# Designing a minibinder against an ESX-1 secretion-associated protein

A tryptophan sits among the largely nonpolar helical residues that form the binding site on this ESX-1 secretion-associated protein from Micromonospora. The binder has 66 residues in three helices. All structures and changes in binding described here come from calculation, and none has been checked by experiment.

Target sequence: MSTPTGEEVVAAFEAIATDVSGWRRSSHLLQTAATNARSFGLTGLHFGYLADGAGVTAKYEEIQDLAVRLLSEGASAMDEIAEVLISVIEDYQYTDAEAASGFTTLREPN

Starting binder: SDPDEPASFIAYALAGGIDTEEARRLGRRAGRFLRRAADTDDPVEVVEESRSLRRDIERYYESILS

This is the structural model for those sequences.
């Protein structure tokens, strides 16, 4: 329909850069939740050693392992999305910088 | 390495190894989004979808953790 102006394009890339921080923050929240889920092991629950005789401990550990994995892998997925968005921004900046003037050094990888 | 590999990995990670319809749907959406973002000349659309996708993934985690 309409073509974005140069100002709209620049603002959009700046907004994408801000959104990268949003993805990183959400990833960190999931990593924290995974750490909390791991620390809520049976030593921190009311089941105690007596409940273990009925297999409750083993079932609880399976559920806990699933929760930790779900949270940790979700955090990794959000980081991967952030990395792709960063590369989108860098690809745009590299092309524009190379065409416009002298070479501009890309941000360091670390 | 493979440009399509991040989309497949993300779909599997969101499912957490548990094959739920909602997780698969979000993973496919994330994969399509990442392919469009890598190829787009419309960054306004990218930022809008990124925010929406993030919100929906966060709501998915809220629902399964509740």
């Amino acid at each position: 329909m309409s073509t974005p102006t140069g100002e709209e394009v620049v603002a959009a890339f700046e907004a994408i850069a801000t959104d990268v921080s949003g993805w990183r923050r959400s990833s960190h929240l999931l990593q924290t939740a995974a750490t909390n889920a791991r620390s809520f092991g049976l030593t921190g629950l009311h089941f105690g050693y007596l409940a273990d005789g009925a297999g409750v401990t083993a079932k609880y550990e399976e559920i806990q392992d699933l929760a930790v994995r779900l949270l940790s892998e979700g955090a990794s997925a959000m980081d991967e999305i952030a990395e792709v968005l960063i590369s989108v921004i860098e690809d745009y900046q590299y092309t524009d910088a190379e065409a416009a003037s002298g070479f501009t050094t890309l941000r360091e990888p670390n | 390495s493979d440009p399509d590999e991040p989309a497949s990995f993300i779909a599997y990670a969101l499912a957490g190894g548990i094959d739920t319809e909602e997780a698969r749907r979000l993973g496919r959406r994330a994969g399509r989004f990442l392919r469009r973002a890598a190829d787009t000349d419309d960054p306004v659309e990218v930022v809008e979808e990124s925010r929406s996708l993030r919100r929906d993934i966060e709501r998915y985690y809220e629902s399964i953790l509740s």

Each candidate is made from, and compared with, the reference: the best design so far, initially the starting binder. Edited residues always belong to the binder.

## Helix 3 and its neighbors

Problem. Binder Pro43 rests on target Val9, Ala12 and Phe13. Arg51 grazes target Ala15 and Asp19, while Arg54 forms a salt bridge with Asp19 and lies against Gly22 and Trp23. What does P43A+R51E+R54P do?

Solution. It is predicted to destabilize the complex severely, and no reliable pose emerges. Plausibly, Pro54 disrupts the helix and removes the salt bridge, while Glu51 repels target Asp19.

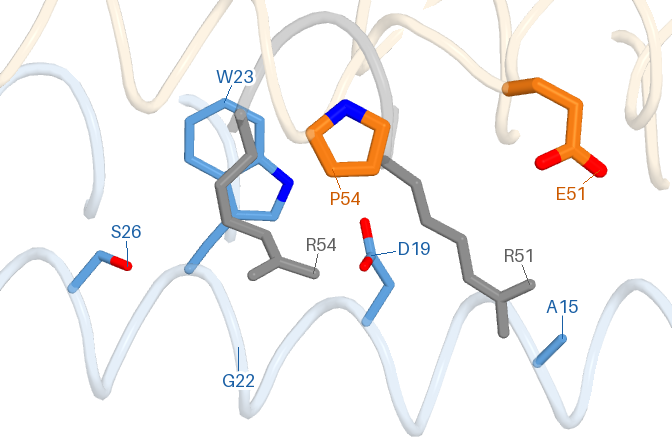
R54P and R51E, overlaid on the earlier pose near target Asp19 and Trp23, with old side chains gray, new ones orange and target residues blue. Only one of the repeated predictions is pictured each time, with dashes for its possible hydrogen bonds; the discussion ignores those that don't recur across predictions.

Problem. Binder Ser50 hydrogen-bonds to target Asp19 and Trp23, Leu14 brushes target Leu70, and Leu65 meets target Leu71. How does L14F+S50N+L65A fare?

Solution. The result is a predicted loss, with an uncertain pose. Asparagine may be too long for serine's hydrogen bonds, and alanine too short to cover target Leu71.

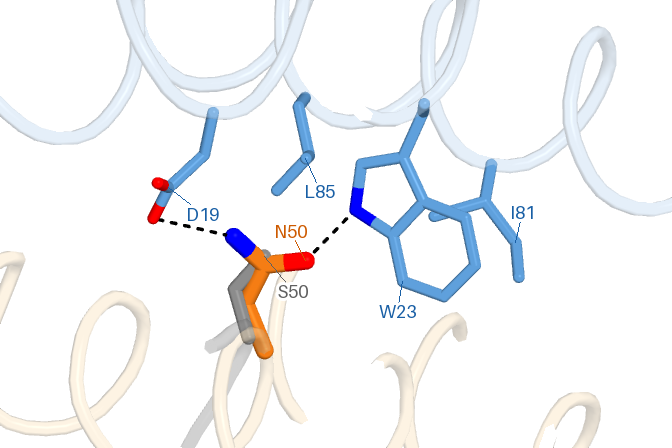
S50N beside target Asp19 and Trp23.

Problem. Binder Val44 touches target Ala12. Tyr61 nestles among target Leu30, Leu70, Leu71 and Gly74, hydrogen-bonding to Leu70's backbone. What follows from V44F+Y61L?

Solution. The calculation strongly disfavors it and cannot place the binder confidently. Leucine lacks tyrosine's reach and hydroxyl, though the bulkier Phe44 may share the blame.

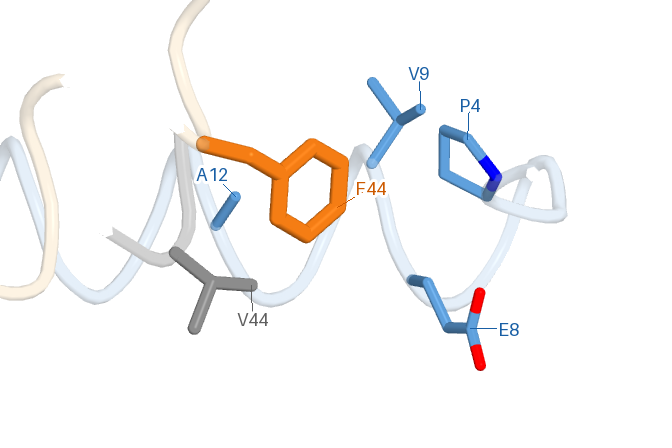
V44F near target Val9 and Ala12.

Problem. In helix 1, binder Pro6 lies on target Glu80, and Leu14 only skims target Leu70. What about P6A+L14E?

Solution. A large predicted gain makes this the reference, carrying both edits forward. Neither new residue holds a steady contact. The pose shifts: binder Phe33 gains target Ile81, while Ile10, Ala13 and Val44 lose their partners. These contacts do not explain the gain, although alanine may suit the helix better and glutamate favors solvent exposure.

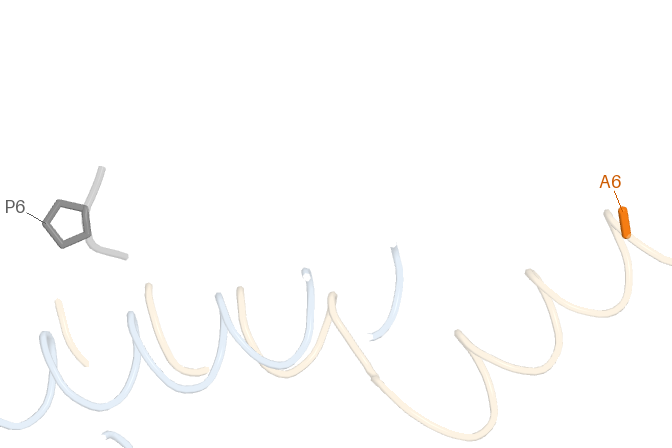
P6A, with the old binder overlaid on the new pose and no target residue near enough to draw.

## The two ends of helix 3 and the adjoining helices

Problem. Binder Pro43 now sits on target Ala12 and Phe13, and Tyr61 keeps its leucine pocket and backbone hydrogen bond. How does P43R+Y61F compare?

Solution. It is predicted to be highly damaging. Phe61 keeps the packing but cannot make the hydrogen bond. Arg43 meets target Tyr92 instead, and binder Val46 loses target Ile16. Either edit could be responsible.

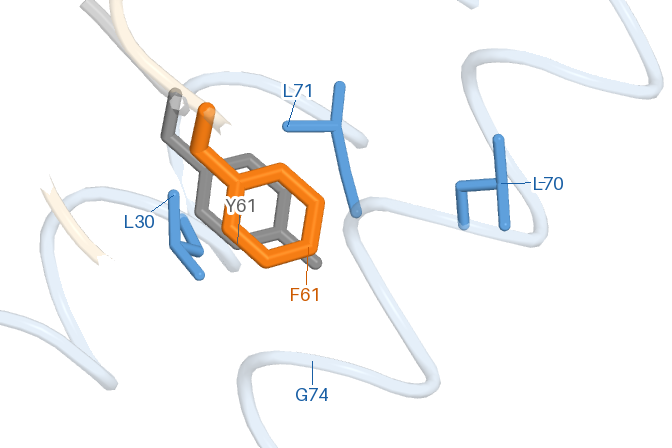
Y61F among target Leu30, Leu70, Leu71 and Gly74.

Problem. Binder Ala37, in helix 2, just reaches target Val84 and Val88, and Arg51 grazes target Asp19. What is the effect of A37F+R51N?

Solution. A large loss is predicted. Both contacts remain marginal, so they offer little explanation. Losing a positive charge near target Asp19 may contribute.

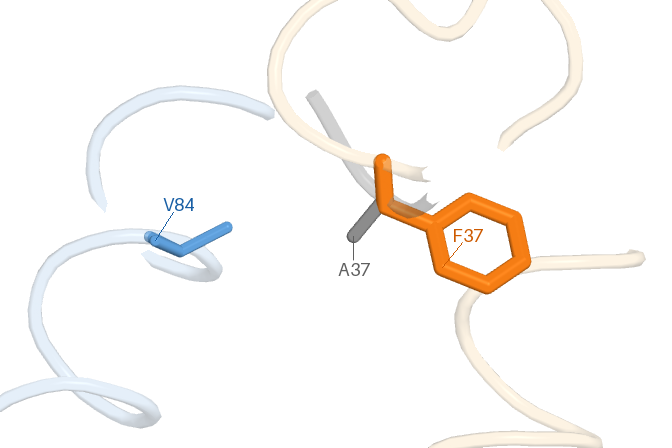
A37F beside target Val84.

Problem. Along helix 3, Pro43 contacts target Ala12 and Phe13, Val46 contacts Ile16, and Leu53 contacts Trp23. What happens with P43L+V46N+L53T?

Solution. The complex is predicted to be greatly destabilized. Leu43 keeps proline's partners and adds target Ile16 and Tyr92, but Asn46 leaves Ile16 and Thr53 hardly reaches Trp23. Polar side chains probably cover these nonpolar surfaces poorly.

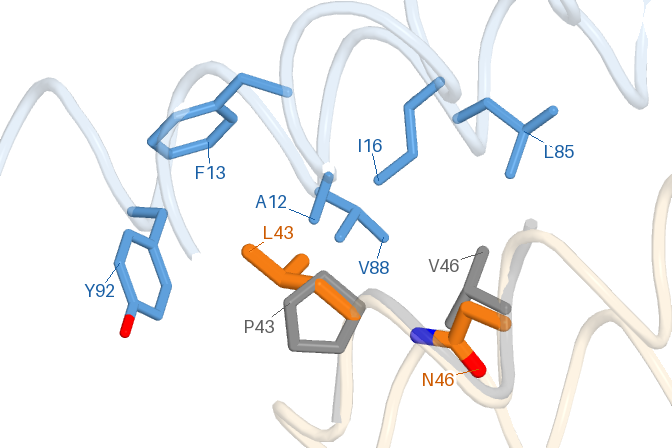
P43L and V46N near target Phe13, Ile16, Val88 and Tyr92.

Problem. Binder Ala13 has no stable partner, Val47 lies on target Ala15 and Ile16, and Arg51 brushes target Asp19. Where does A13I+V47Y+R51M land?

Solution. The calculation disfavors it, even though Ile13 reaches target Ile63 and Tyr47 retains valine's partners. The contacts leave the cause open: the ring may fit awkwardly, or arginine's charge may be missed.

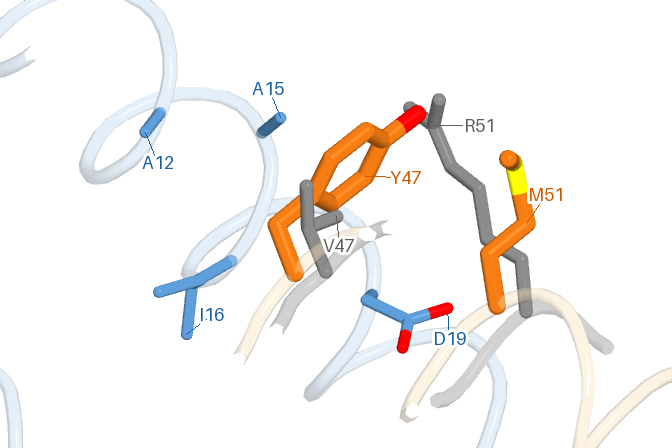
V47Y and R51M beside target Ala15, Ile16 and Asp19.

Problem. Binder Ile10 has no lasting contact, while Pro43 rests on target Ala12 and Phe13. What does I10L+P43A change?

Solution. It brings a large predicted loss. Leu10 also lacks a partner, Ala43 trades proline's contacts for target Tyr92, and binder Val46 loses target Ile16. Proline, which suits the start of a helix, may help seat this end.

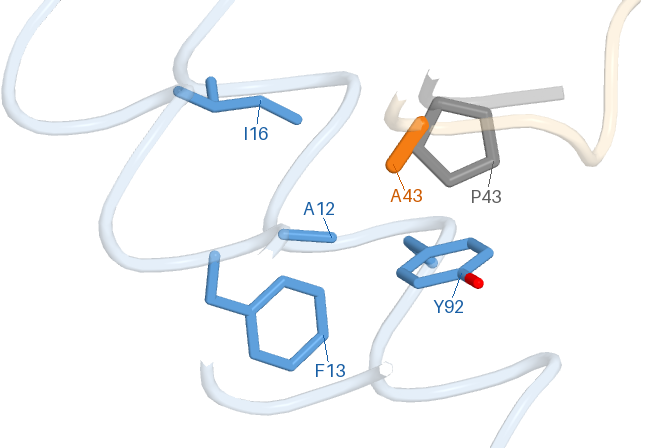
P43A near target Ala12, Phe13 and Tyr92.

Problem. Binder Ala23, in helix 2, skims target Leu70, and Val47 covers target Ala15 and Ile16. How is A23G+V47L judged?

Solution. It is predicted to destabilize the complex. Leu47 keeps the same partners, and Gly23 loses only a faint contact, so the cause is unclear. Glycine may loosen helix 2, or leucine may fit less neatly than valine.

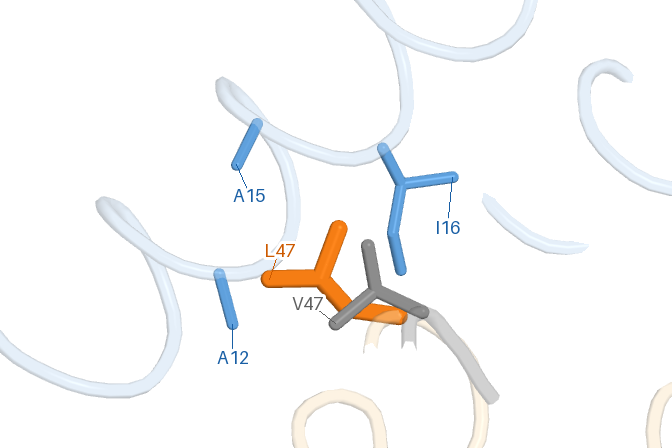
V47L against target Ala15 and Ile16.

Problem. Binder Phe9 grazes target Lys59, Tyr60 and Ile63, and Ala13 has no steady partner. Glu58 both leans on and hydrogen-bonds to target Ser26. What results from F9N+A13Y+E58N?

Solution. This is a predicted loss. Neither Asn9 nor Tyr13 engages the target, and Asn58 keeps the hydrogen bond without the packing. Asparagine's modest tendency to form helices may also count against it.

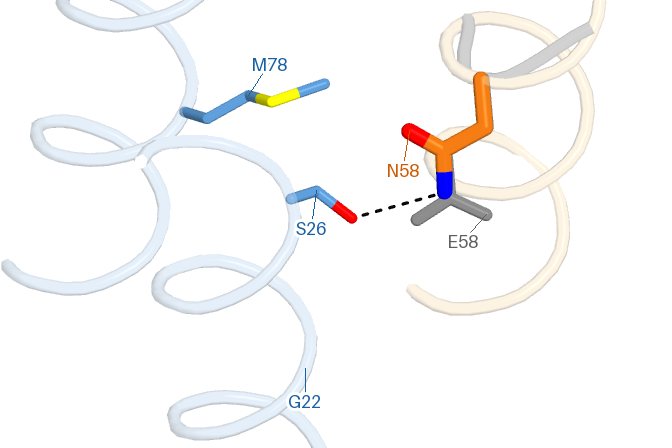
E58N near target Gly22, Ser26 and Met78.

Problem. Binder Pro43 meets target Ala12 and Phe13, and Val47 meets Ala15 and Ile16. What is the verdict on P43N+V47I?

Solution. It is strongly disfavored by the calculation. The pose moves, bringing Asn43 to target Val88 and Tyr92, and Ile47 to Ile16 and Val88. Binder Val46 loses target Ile16, and Ser50 loses its hydrogen bond to Asp19. Helix 3 appears to have slipped from its seat.

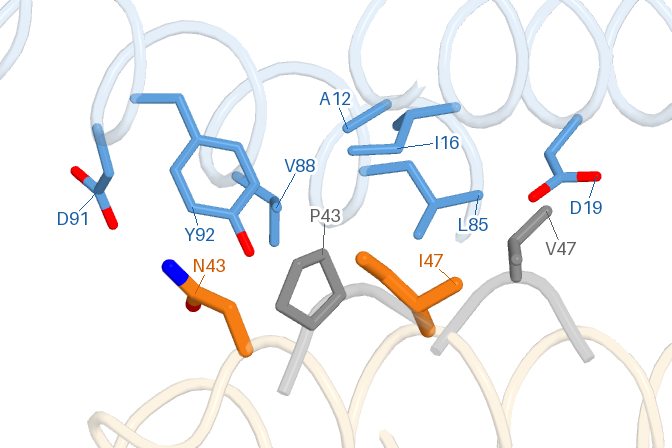
V47I and P43N near target Ile16, Val88 and Tyr92.

## Helix 2 and the leucine pocket

Problem. In helix 2, Arg24 and Gly27 have no steady contacts, while Leu34 lies on target Glu80, Ile81 and Val84. What does R24D+G27L+L34I do?

Solution. It is predicted to be advantageous and becomes the reference, retaining all three edits. Asp24 has no partner, Leu27 brushes target Glu73, Gly74 and Ala77, and Ile34 keeps leucine's contacts. Elsewhere, binder Ile10 gains target Ile63, Ala37 gains Val84, and Glu14 forms a salt bridge with Lys59. Replacing glycine may stiffen the helix, but no edit can be credited alone.

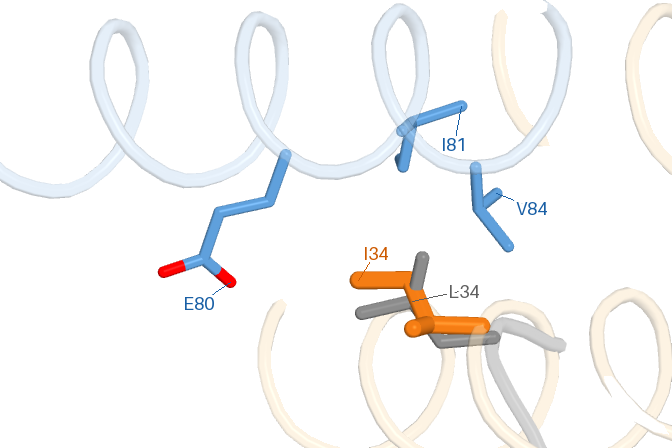
L34I against target Glu80, Ile81 and Val84.

Problem. Binder Pro3 touches target Phe40, Tyr61 occupies the pocket around target Leu70, and the terminal Ser66 has no stable contact. How does P3L+Y61L+S66D perform?

Solution. Severe destabilization is predicted. Leu3 meets target Phe47 instead, Asp66 stays free, and Leu61 retains only target Leu30, losing the backbone hydrogen bond. Binder Ser50 also loses its bonds to target Asp19 and Trp23. As with the other Tyr61 replacements, a weakened anchor is a likely cause.

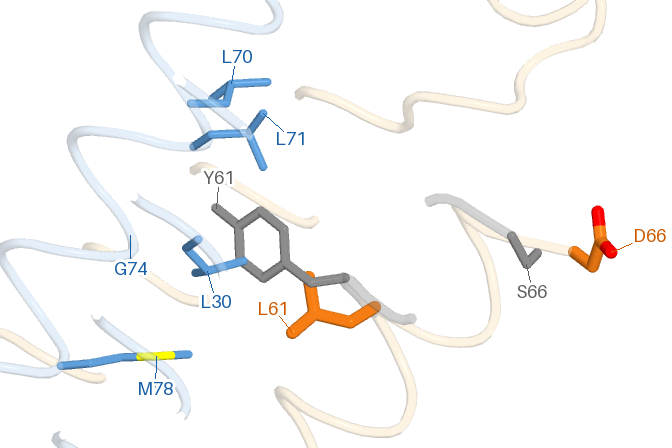
Y61L and S66D, with target Leu30, Leu70, Leu71 and Gly74.

## The outer edge along helix 1

Problem. Binder Ala6 touches target Phe40, Ile10 touches Ile63, and Glu14 lies against Lys59 and Ile63, pairing with the lysine's charge. What about A6V+I10L+E14L?

Solution. The edits are predicted to be tolerated, leaving the reference in place. Val6 contacts target Asn36, Ala37 and Phe40; Leu10 moves to Phe40; and Leu14 meets Phe47, Tyr60 and Ile63. The added packing may offset the loss of salt bridges from binder positions 14 and 51.

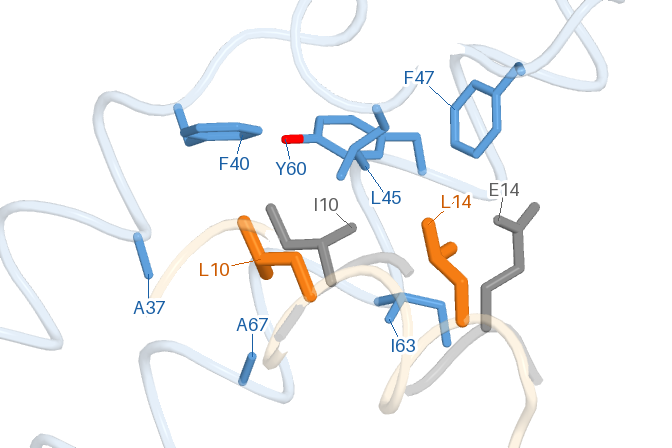
I10L and E14L near target Phe40, Phe47, Tyr60 and Ile63.

Problem. Binder Ile10 and Glu14 share target Ile63, Glu14 pairs with target Lys59, and binder Ala37 rests on target Val84. How does I10W+E14W+A37W compare?

Solution. The calculation finds essentially no change. Trp10 reaches target Ala37, Phe40 and Ala67, Trp14 keeps Ile63 without the salt bridge, and Trp37 moves to Val88. These edges seem to accommodate bulk without rewarding it.

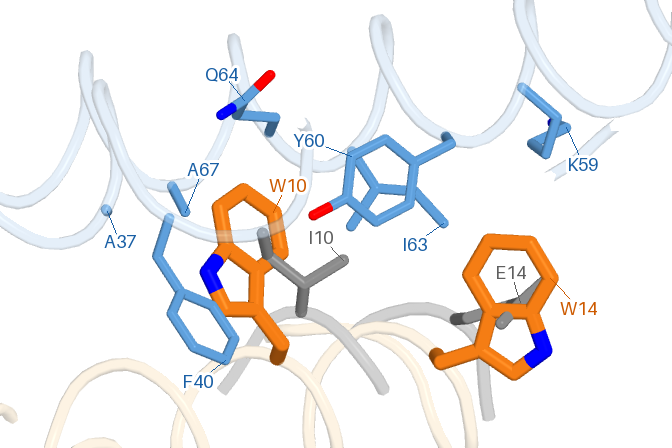
I10W and E14W near target Phe40, Lys59, Ile63 and Ala67.

Problem. Binder Ala6 contacts target Phe40, and Ala7 has no regular partner. What comes of A6S+A7V?

Solution. It is predicted to be neutral, so the reference stands. Neither new residue holds a contact, and binder Glu14 loses its salt bridge to target Lys59. These interactions probably contribute little.

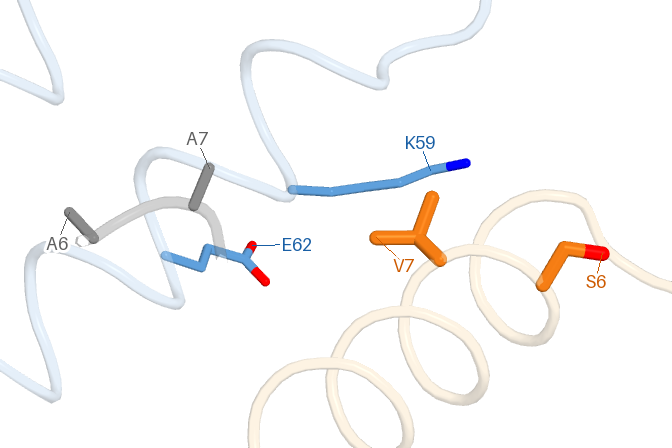
A6S and A7V near target Lys59 and Glu62, with the old binder overlaid on the new pose.

## What this target wants from a binder

The best design carries P6A+L14E+R24D+G27L+L34I. It shows a large predicted gain over the starting binder, and its interface is modelled with confidence.

Final binder: SDPDEAASFIAYAEAGGIDTEEADRLLRRAGRFIRRAADTDDPVEVVEESRSLRRDIERYYESILS

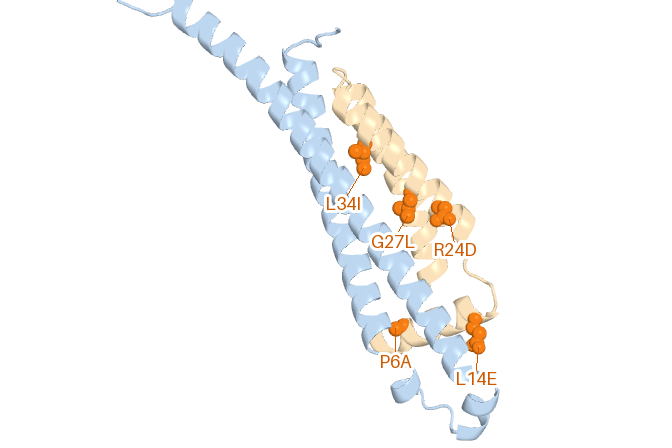
The final complex, with the target pale blue, the binder pale orange and side chains that differ from the start as orange spheres.

Because edits came in groups, preferences at single positions are inferences. The predictions favor keeping the contact face of helix 3. At one end, Pro43, Val46 and Val47 give compact nonpolar cover to target Ala12, Phe13, Ala15 and Ile16. In the middle, small Ser50 hydrogen-bonds to target Asp19 and Trp23, Arg51 and Arg54 supply positive charge to Asp19, and Leu53 and Ile57 lie against Trp23. Farther along, Glu58 meets target Ser26, Tyr61 supplies both a ring and a hydroxyl to the leucine pocket, and Leu65 covers Leu71.

On helix 2, the predictions favor nonpolar side chains at 33 and 34 against target Ile81, Val84 and Leu85. Helix 1 is more permissive: several side chains are tolerated at 6, 10 and 14, but extra bulk brings no predicted gain.

The calculations advise against replacing Pro43 or Tyr61, enlarging Val47 or Ser50, putting polar residues at 46 and 53, removing positive charge near target Asp19, and introducing glycine or proline in the middle of a helix.